The target was a plasmid stabilization protein from Campylobacterota, or possibly one domain of it. Its site included helical residues H39, L42, E45, N55, K56 and Y93, strand residues R63 to I66 and L71, and loop residues N46, L48 to E52 and S89.

Target sequence: MYSIKYTELAKQDLFELFEKIAQDKPTVAVEYINKLEKHIELLEENPLLGIECKNKNIKKDCRILIYEYYLLFYKFKNNEVLIIRVINSKVNYKKQL

The starting design was an 87-residue minibinder: NEEIEELKKEFRELLDEMSLETVAEVIKEIYKEFGIENVDVDAMPEFAKVQAQAIIFLVLDGEYGEEEIEAMKKLVEIAKEVAKRRQ

Predicted structure:
Amino acid sequence: MYSIKYTELAKQDLFELFEKIAQDKPTVAVEYINKLEKHIELLEENPLLGIECKNKNIKKDCRILIYEYYLLFYKFKNNEVLIIRVINSKVNYKKQL
Amino acid sequence: NEEIEELKKEFRELLDEMSLETVAEVIKEIYKEFGIENVDVDAMPEFAKVQAQAIIFLVLDGEYGEEEIEAMKKLVEIAKEVAKRRQ
């Protein structure tokens, strides 16, 4: 079992995502974040679920788990998964890495 | 772009008719076809649906040209082949 940790940038990413949805419907925002976190929790059992970042021509040693239009960038080591960023796939996400 | 959307629809309809175990097998075959390594598809069948989203993202990187159309056709072909094997 891997523990899940978040960088400060990843926490900020999640907060901004929540705020964007909550402007219209706060209940929908809570449900969306819960579902997203449940997807991230899959990495506790199997951190190899995401594809390697090199498959998208990103040179960083990282992996990508996808939930709808959001890219969950992460890496793992020593029974720990570190969530690096949570970025919308429709923006220039490579520049934010 | 109309052909890509029809292929995406066909791929998703094929997967929707499959058991989770069959979807996992489709994902493994697709990863093999596209040379995607170091991904564990065997853990639990329910992870296969998460990975299917990643495959469409991998295939449809950027503009929809002839290569992307052929890649989508290959995804559909693999799904049909696996479905036939499990019939």
């Amino acid at each position: 079992m891997y523990s899940i940790k978040y960088t400060e940038l990843a926490k900020q990413d999640l907060f901004e995502l929540f705020e964007k949805i909550a402007q219209d419907k706060p209940t929908v925002a809570v449900e969306y974040i819960n579902k997203l976190e449940k997807h991230i929790e899959l990495l506790e059992e199997n951190p190899l679920l995401g594809i390697e970042c090199k498959n998208k021509n990103i040179k960083k040693d990282c992996r990508i788990l996808i939930y709808e239009y959001y890219l969950l960038f992460y890496k793992f080591k020593n029974n720990e998964v570190l969530i690096i960023r949570v970025i919308n796939s429709k923006v220039n996400y490579k520049k934010q890495l | 772009n109309e052909e890509i959307e029809e292929l995406k629809k066909e791929f998703r309809e094929l997967l929707d008719e499959m058991s989770l175990e069959t979807v996992a097998e489709v994902i493994k075959e697709i990863y093999k076809e596209f040379g995607i390594e170091n991904v564990d598809v065997d853990a639990m069948p329910e992870f296969a649906k998460v990975q299917a989203q990643a495959i469409i993202f991998l295939v449809l990187d950027g503009e929809y040209g002839e290569e992307e159309i052929e890649a989508m056709k290959k995804l559909v072909e693999i799904a049909k082949e696996v479905a036939k094997r499990r019939q």

All structures and binding effects here were computed, not measured, and could be mistaken. Each candidate carried one binder edit and was compared with the baseline, the best design up to that point. The first baseline was the starting design, which had no reliable placement on the target.

The first edit, D to E at position 40, appeared to impair predicted binding. It kept the negative charge of this loop residue and lengthened the side chain by one carbon. Neither version docked convincingly, so no contact could explain the difference.

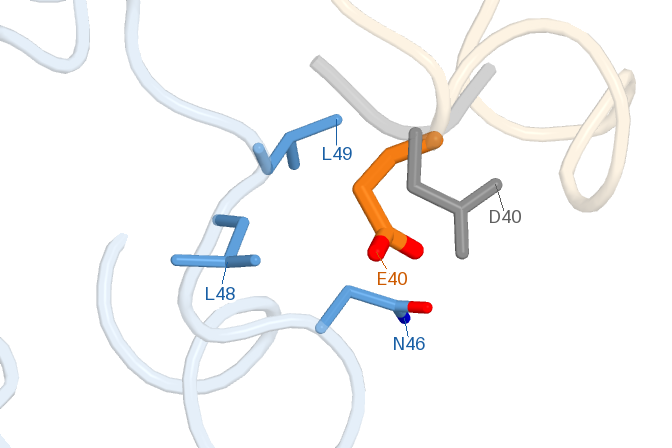
D to E at position 40 near target N46, L48 and L49, with the old side chain gray, the new one orange and target residues blue. The close-ups each come from a single predicted structure, whose polar contacts are dashed; the text follows the consensus of the predictions, so the two can differ.

My guess from the prediction was that N to K at position 38 weakened binding. A short, neutral amide in the same loop became a long, positive side chain, and the binder's placement remained uncertain.

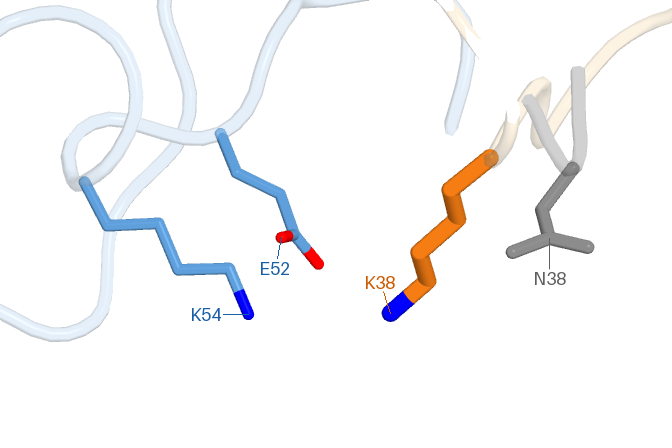
N to K at position 38, with the old binder overlaid on the new pose, near target E52 and K54.

In comparison to the baseline, the binder carrying F to A at position 57 showed a predicted loss of affinity. The edit stripped an aromatic ring from helix 3, leaving less nonpolar surface to bury, though there was no trustworthy complex in which to check that explanation.

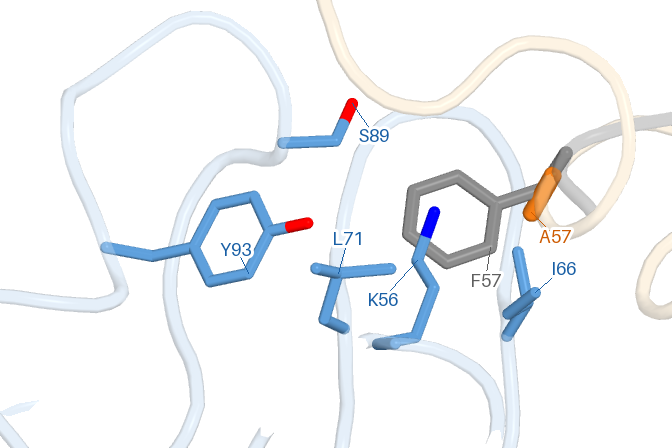
F to A at position 57, with target K56, I66, L71, S89 and Y93.

Changing N to A at position 38 appeared to impair modelled binding, again without a settled pose. Since both a longer and a shorter replacement had fared worse, the asparagine's amide or its backbone preferences may have suited this loop.

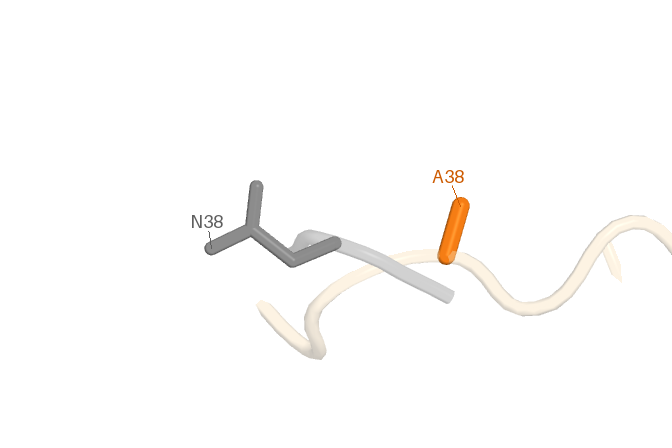
N to A at position 38, with the old binder overlaid on the new pose and no target residue close enough to draw.

My reading was that F to M at position 57 probably weakened predicted binding, though the result left some doubt. Methionine retained nonpolar bulk but was flexible where the ring had been flat and rigid. The docking stayed unresolved, and the starting design remained the baseline.

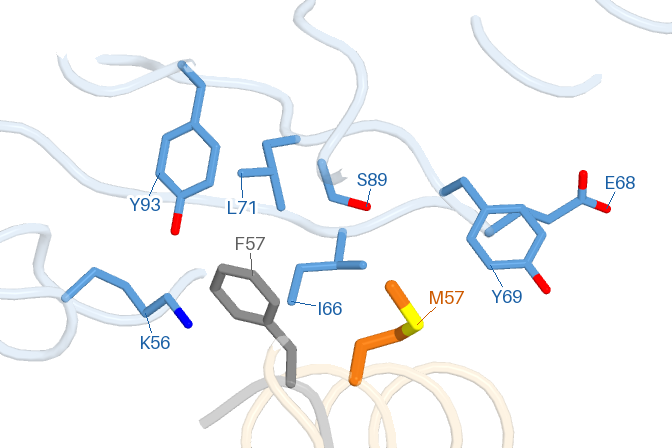
F to M at position 57, with target residues including K56, I66, L71 and Y93.

Against that baseline, the binder carrying A to L at position 54 showed a gain in predicted affinity. It now took up a definite position, with the new leucine in helix 3 resting against target G50, I51, L65 and I66. Leucine plausibly filled a hydrophobic patch between the target's loop and strand that alanine was too short to cover. This candidate became the baseline.

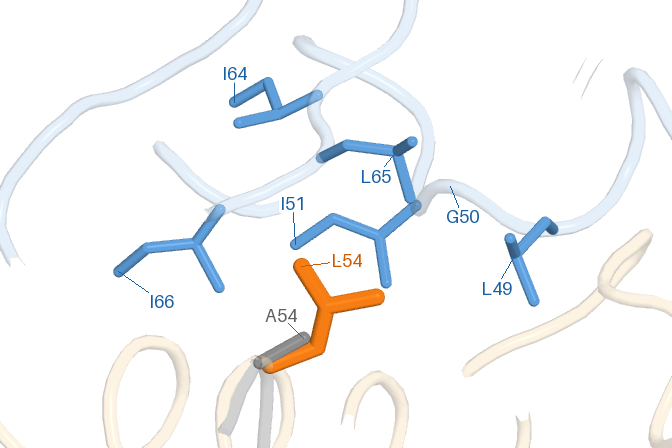
A to L at position 54, with target L49, G50, I51, I64, L65 and I66.

The edit D to L at position 42 appeared to impair predicted binding severely. The loop aspartate had only grazed target N46, yet with leucine the binder lost its defined placement. So faint a contact did not account for so large a change.

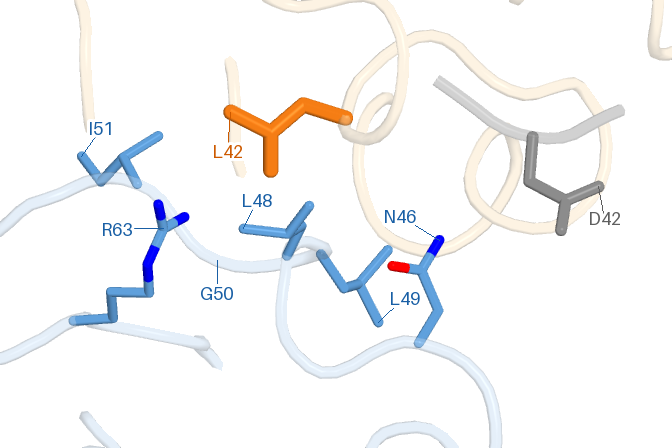
D to L at position 42, overlaid on the baseline pose, with target residues including N46, L48 and L49.

The prediction suggested that F to N at position 47 greatly weakened binding. This helix 3 phenylalanine had lain against target L49, and the variant no longer docked reliably. A small polar amide was presumably a poor substitute for a ring covering a leucine.

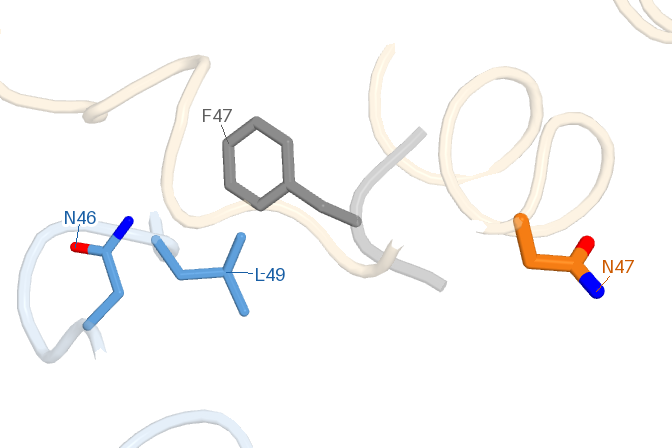
F to N at position 47, overlaid on the baseline pose, with target N46 and L49.

Relative to the baseline, the binder carrying Q to K at position 53 showed a large drop in computed affinity. The glutamine, in helix 3, had brushed target I66, Y67 and E68. Lysine might have been expected to pair with E68, but no dependable pose emerged, a reminder that a nearby opposite charge does not guarantee a salt bridge.

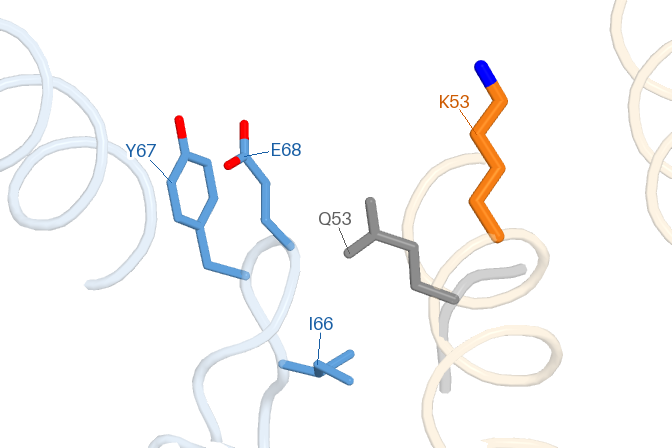
Q to K at position 53, overlaid on the baseline pose, with target I66, Y67 and E68.

Replacing D with V at position 40 appeared to damage modelled binding heavily. The aspartate had hydrogen bonded to target N46 and nestled against N46 and L48, while its backbone bonded to that of L48. With valine the docking became uncertain. Together with the earlier glutamate result, this suggested that the loop needed a side chain both short and polar.

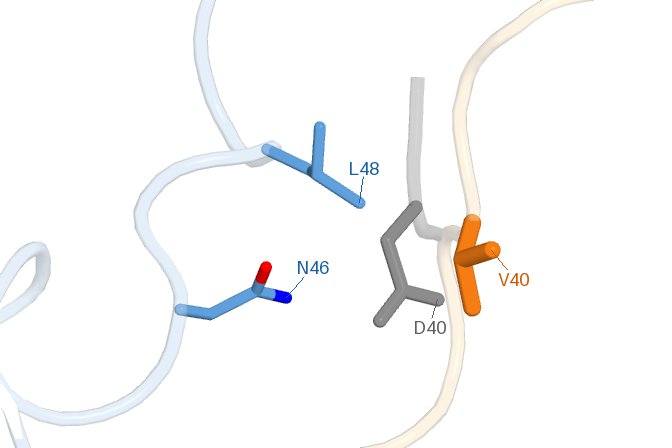
D to V at position 40, overlaid on the baseline pose, with target N46 and L48.

My guess from the model was that D to H at position 42 weakened binding sharply. Like leucine, histidine left the binder without a clear placement. Since the aspartate had hardly met target N46, its small size or charge may instead have helped shape the binder's own loop.

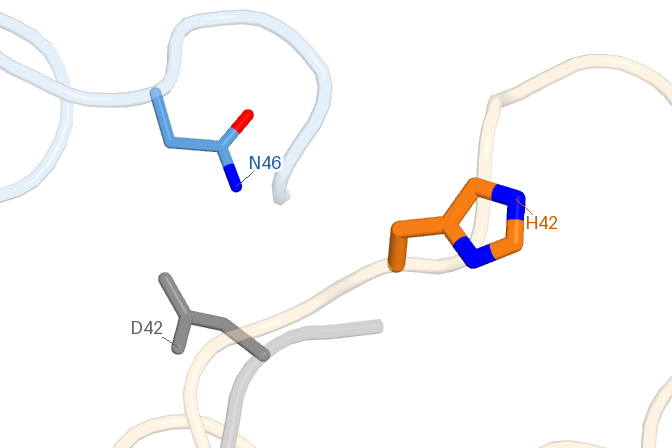
D to H at position 42, overlaid on the baseline pose, with target N46.

Compared with the baseline, the binder carrying L to Y at position 58 showed lower predicted affinity. The helix 3 leucine had leaned on target N55. Tyrosine kept that contact, reached target I51 and added a hydrogen bond to K56 involving backbone. Elsewhere, however, binder I36 lost touch with target N55, and binder D40 lost its hydrogen bond to N46. The larger ring may have gained locally by displacing the binder's loop.

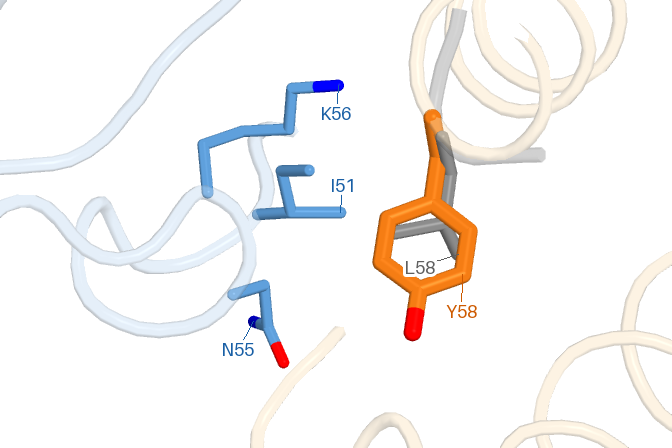
L to Y at position 58, with target I51, N55 and K56.

The edit Q to T at position 53 appeared to impair computed binding greatly, leaving no credible pose. Glutamine's light contacts with target I66, Y67 and E68 did little to explain this. As neither long, charged lysine nor short, branched threonine had served, a neutral side chain of glutamine's reach may have fitted best.

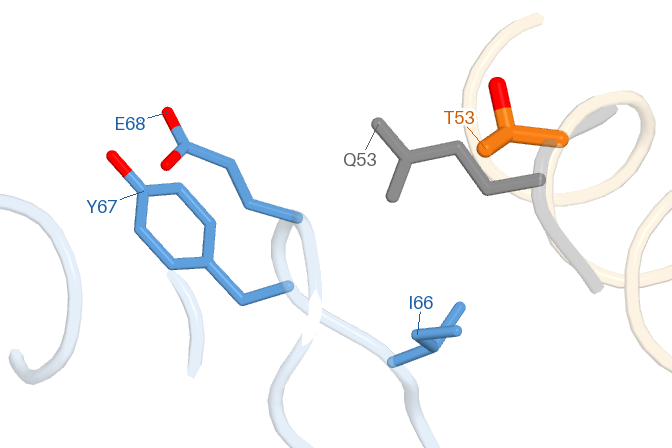
Q to T at position 53, overlaid on the baseline pose, with target I66, Y67 and E68.

I took the prediction to mean that L to V at position 60 greatly strengthened binding. The leucine, in the loop after helix 3, had just reached target K56, while valine made no lasting target contact. The gains came elsewhere: binder D61 settled against target K56 and hydrogen bonded to Y93, and binder N38 met target E52, although binder D40 lost a hydrogen bond to N46. The smaller residue may have let its neighbor approach the target more closely. This candidate became the baseline, with L54 retained.

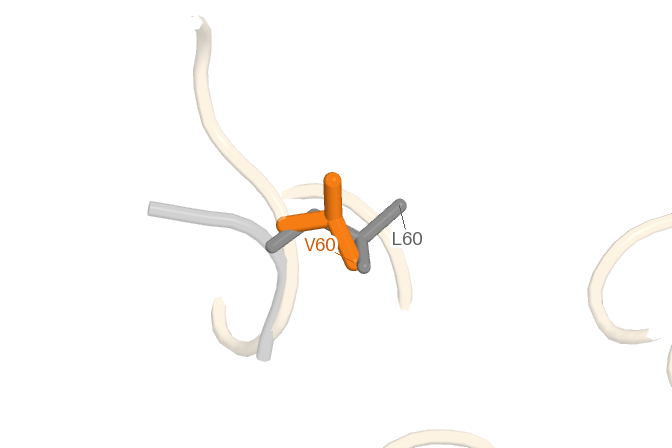
L to V at position 60, with no target residue close enough to draw.

Beside the new baseline, the binder carrying K to E at position 32 showed essentially no change in predicted affinity. Neither side chain at this helix 2 position engaged the target steadily, which was consistent with a charge reversal mattering little. The edit was not kept.

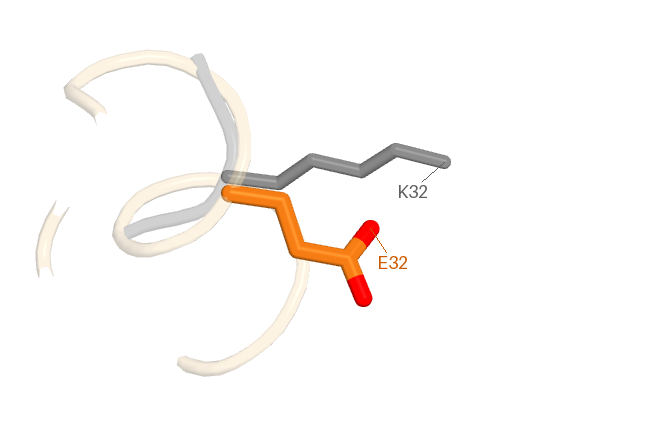
K to E at position 32, with no target residue close enough to draw.

Exchanging Q for Y at position 51 appeared to impair predicted binding badly. The helix 3 glutamine had both touched target L49 and hydrogen bonded to its backbone. Tyrosine kept the touch but not the bond, and binder D40 no longer lay against target N46. The ring apparently could not reproduce the amide's geometry, and may have crowded the adjacent loop.

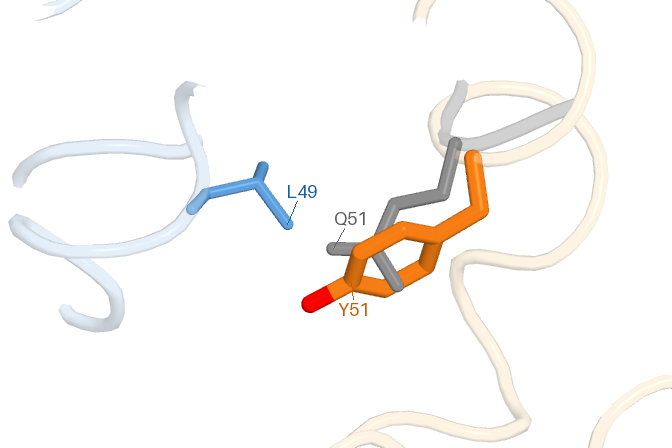
Q to Y at position 51, with target L49.

My guess, going by the model, was that F to V at position 57 weakened binding by a wide margin. The phenylalanine had sat among target K56, I64, I66, L71 and Y93, with a backbone-mediated hydrogen bond to K56. With valine the pose could no longer be trusted. Taken with alanine and, less certainly, methionine, this suggested that the pocket called for a broad aromatic ring.

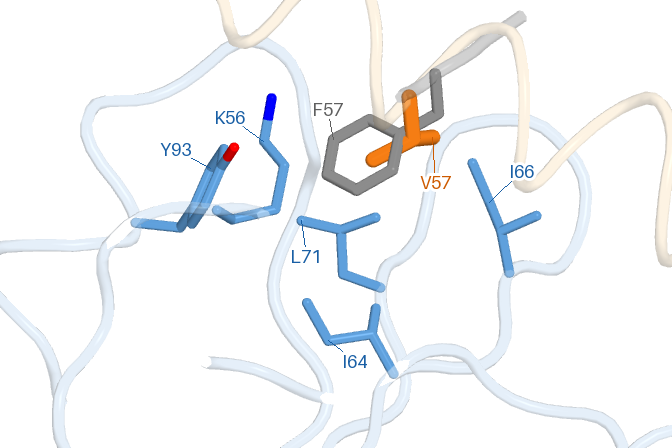
F to V at position 57, with target K56, I64, I66, L71 and Y93.

In comparison to the baseline, the binder carrying R to L at position 12 showed higher predicted affinity. Neither residue at this helix 1 position had a persistent target contact, so the interface offered no explanation. Leucine may have improved the binder's internal packing. The edit was kept.

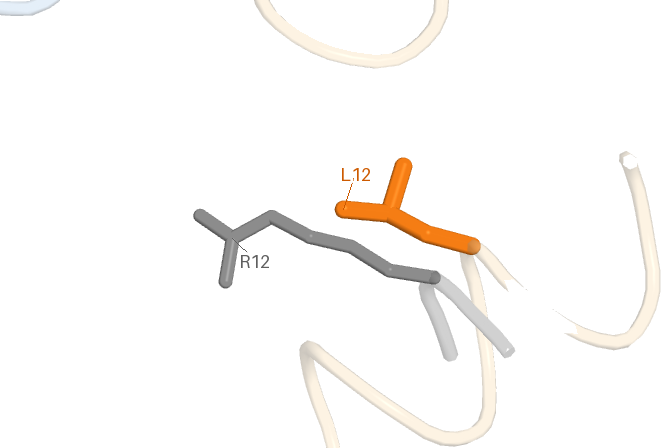
R to L at position 12, with no target residue close enough to draw.

That candidate was the best overall, combining A to L at position 54, L to V at position 60 and R to L at position 12. It had a confidently modelled interface and was predicted to bind far better than the starting design.

Final sequence: NEEIEELKKEFLELLDEMSLETVAEVIKEIYKEFGIENVDVDAMPEFAKVQAQLIIFLVVDGEYGEEEIEAMKKLVEIAKEVAKRRQ

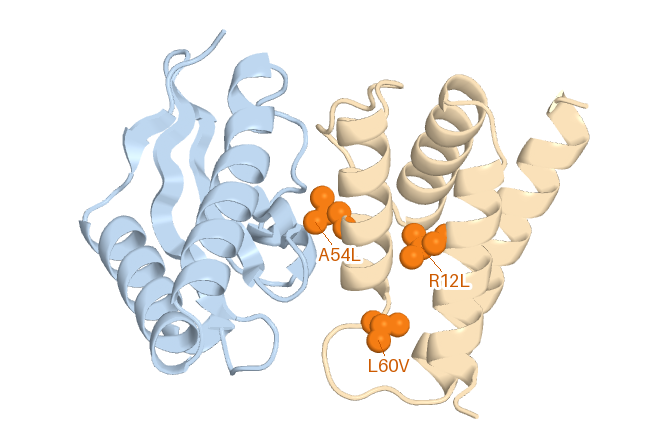
The final complex, with the target pale blue, the binder pale orange and side chains that differ from the start as orange spheres.

The predictions favored a hydrophobic face on binder helix 3. It had an aromatic ring at 47 against target L42, N46 and L49, a leucine at 54 over target G50, I51, L65 and I66, and a phenylalanine at 57 in the pocket bounded by target I64, I66, L71 and Y93. Binder V50 extended this face toward target H39, L49 and L65, and binder Y31 and V39 covered target I51, though these positions were never varied.

Around that face, the models favored well-fitted polar side chains: binder Q51 bonding to the target's L49 backbone, D40 beside target N46 and L48, N38 bonding to target E52, and D61 forming a salt bridge with target K56 and a hydrogen bond with Y93. They also preferred D42, Q53, V60 and L12 in the binder, despite little or no target contact. The changes to avoid, on these predictions, were giving up the rings at 47 and 57, putting tyrosine at 51 or 58, and treating a lightly contacting residue as free to change.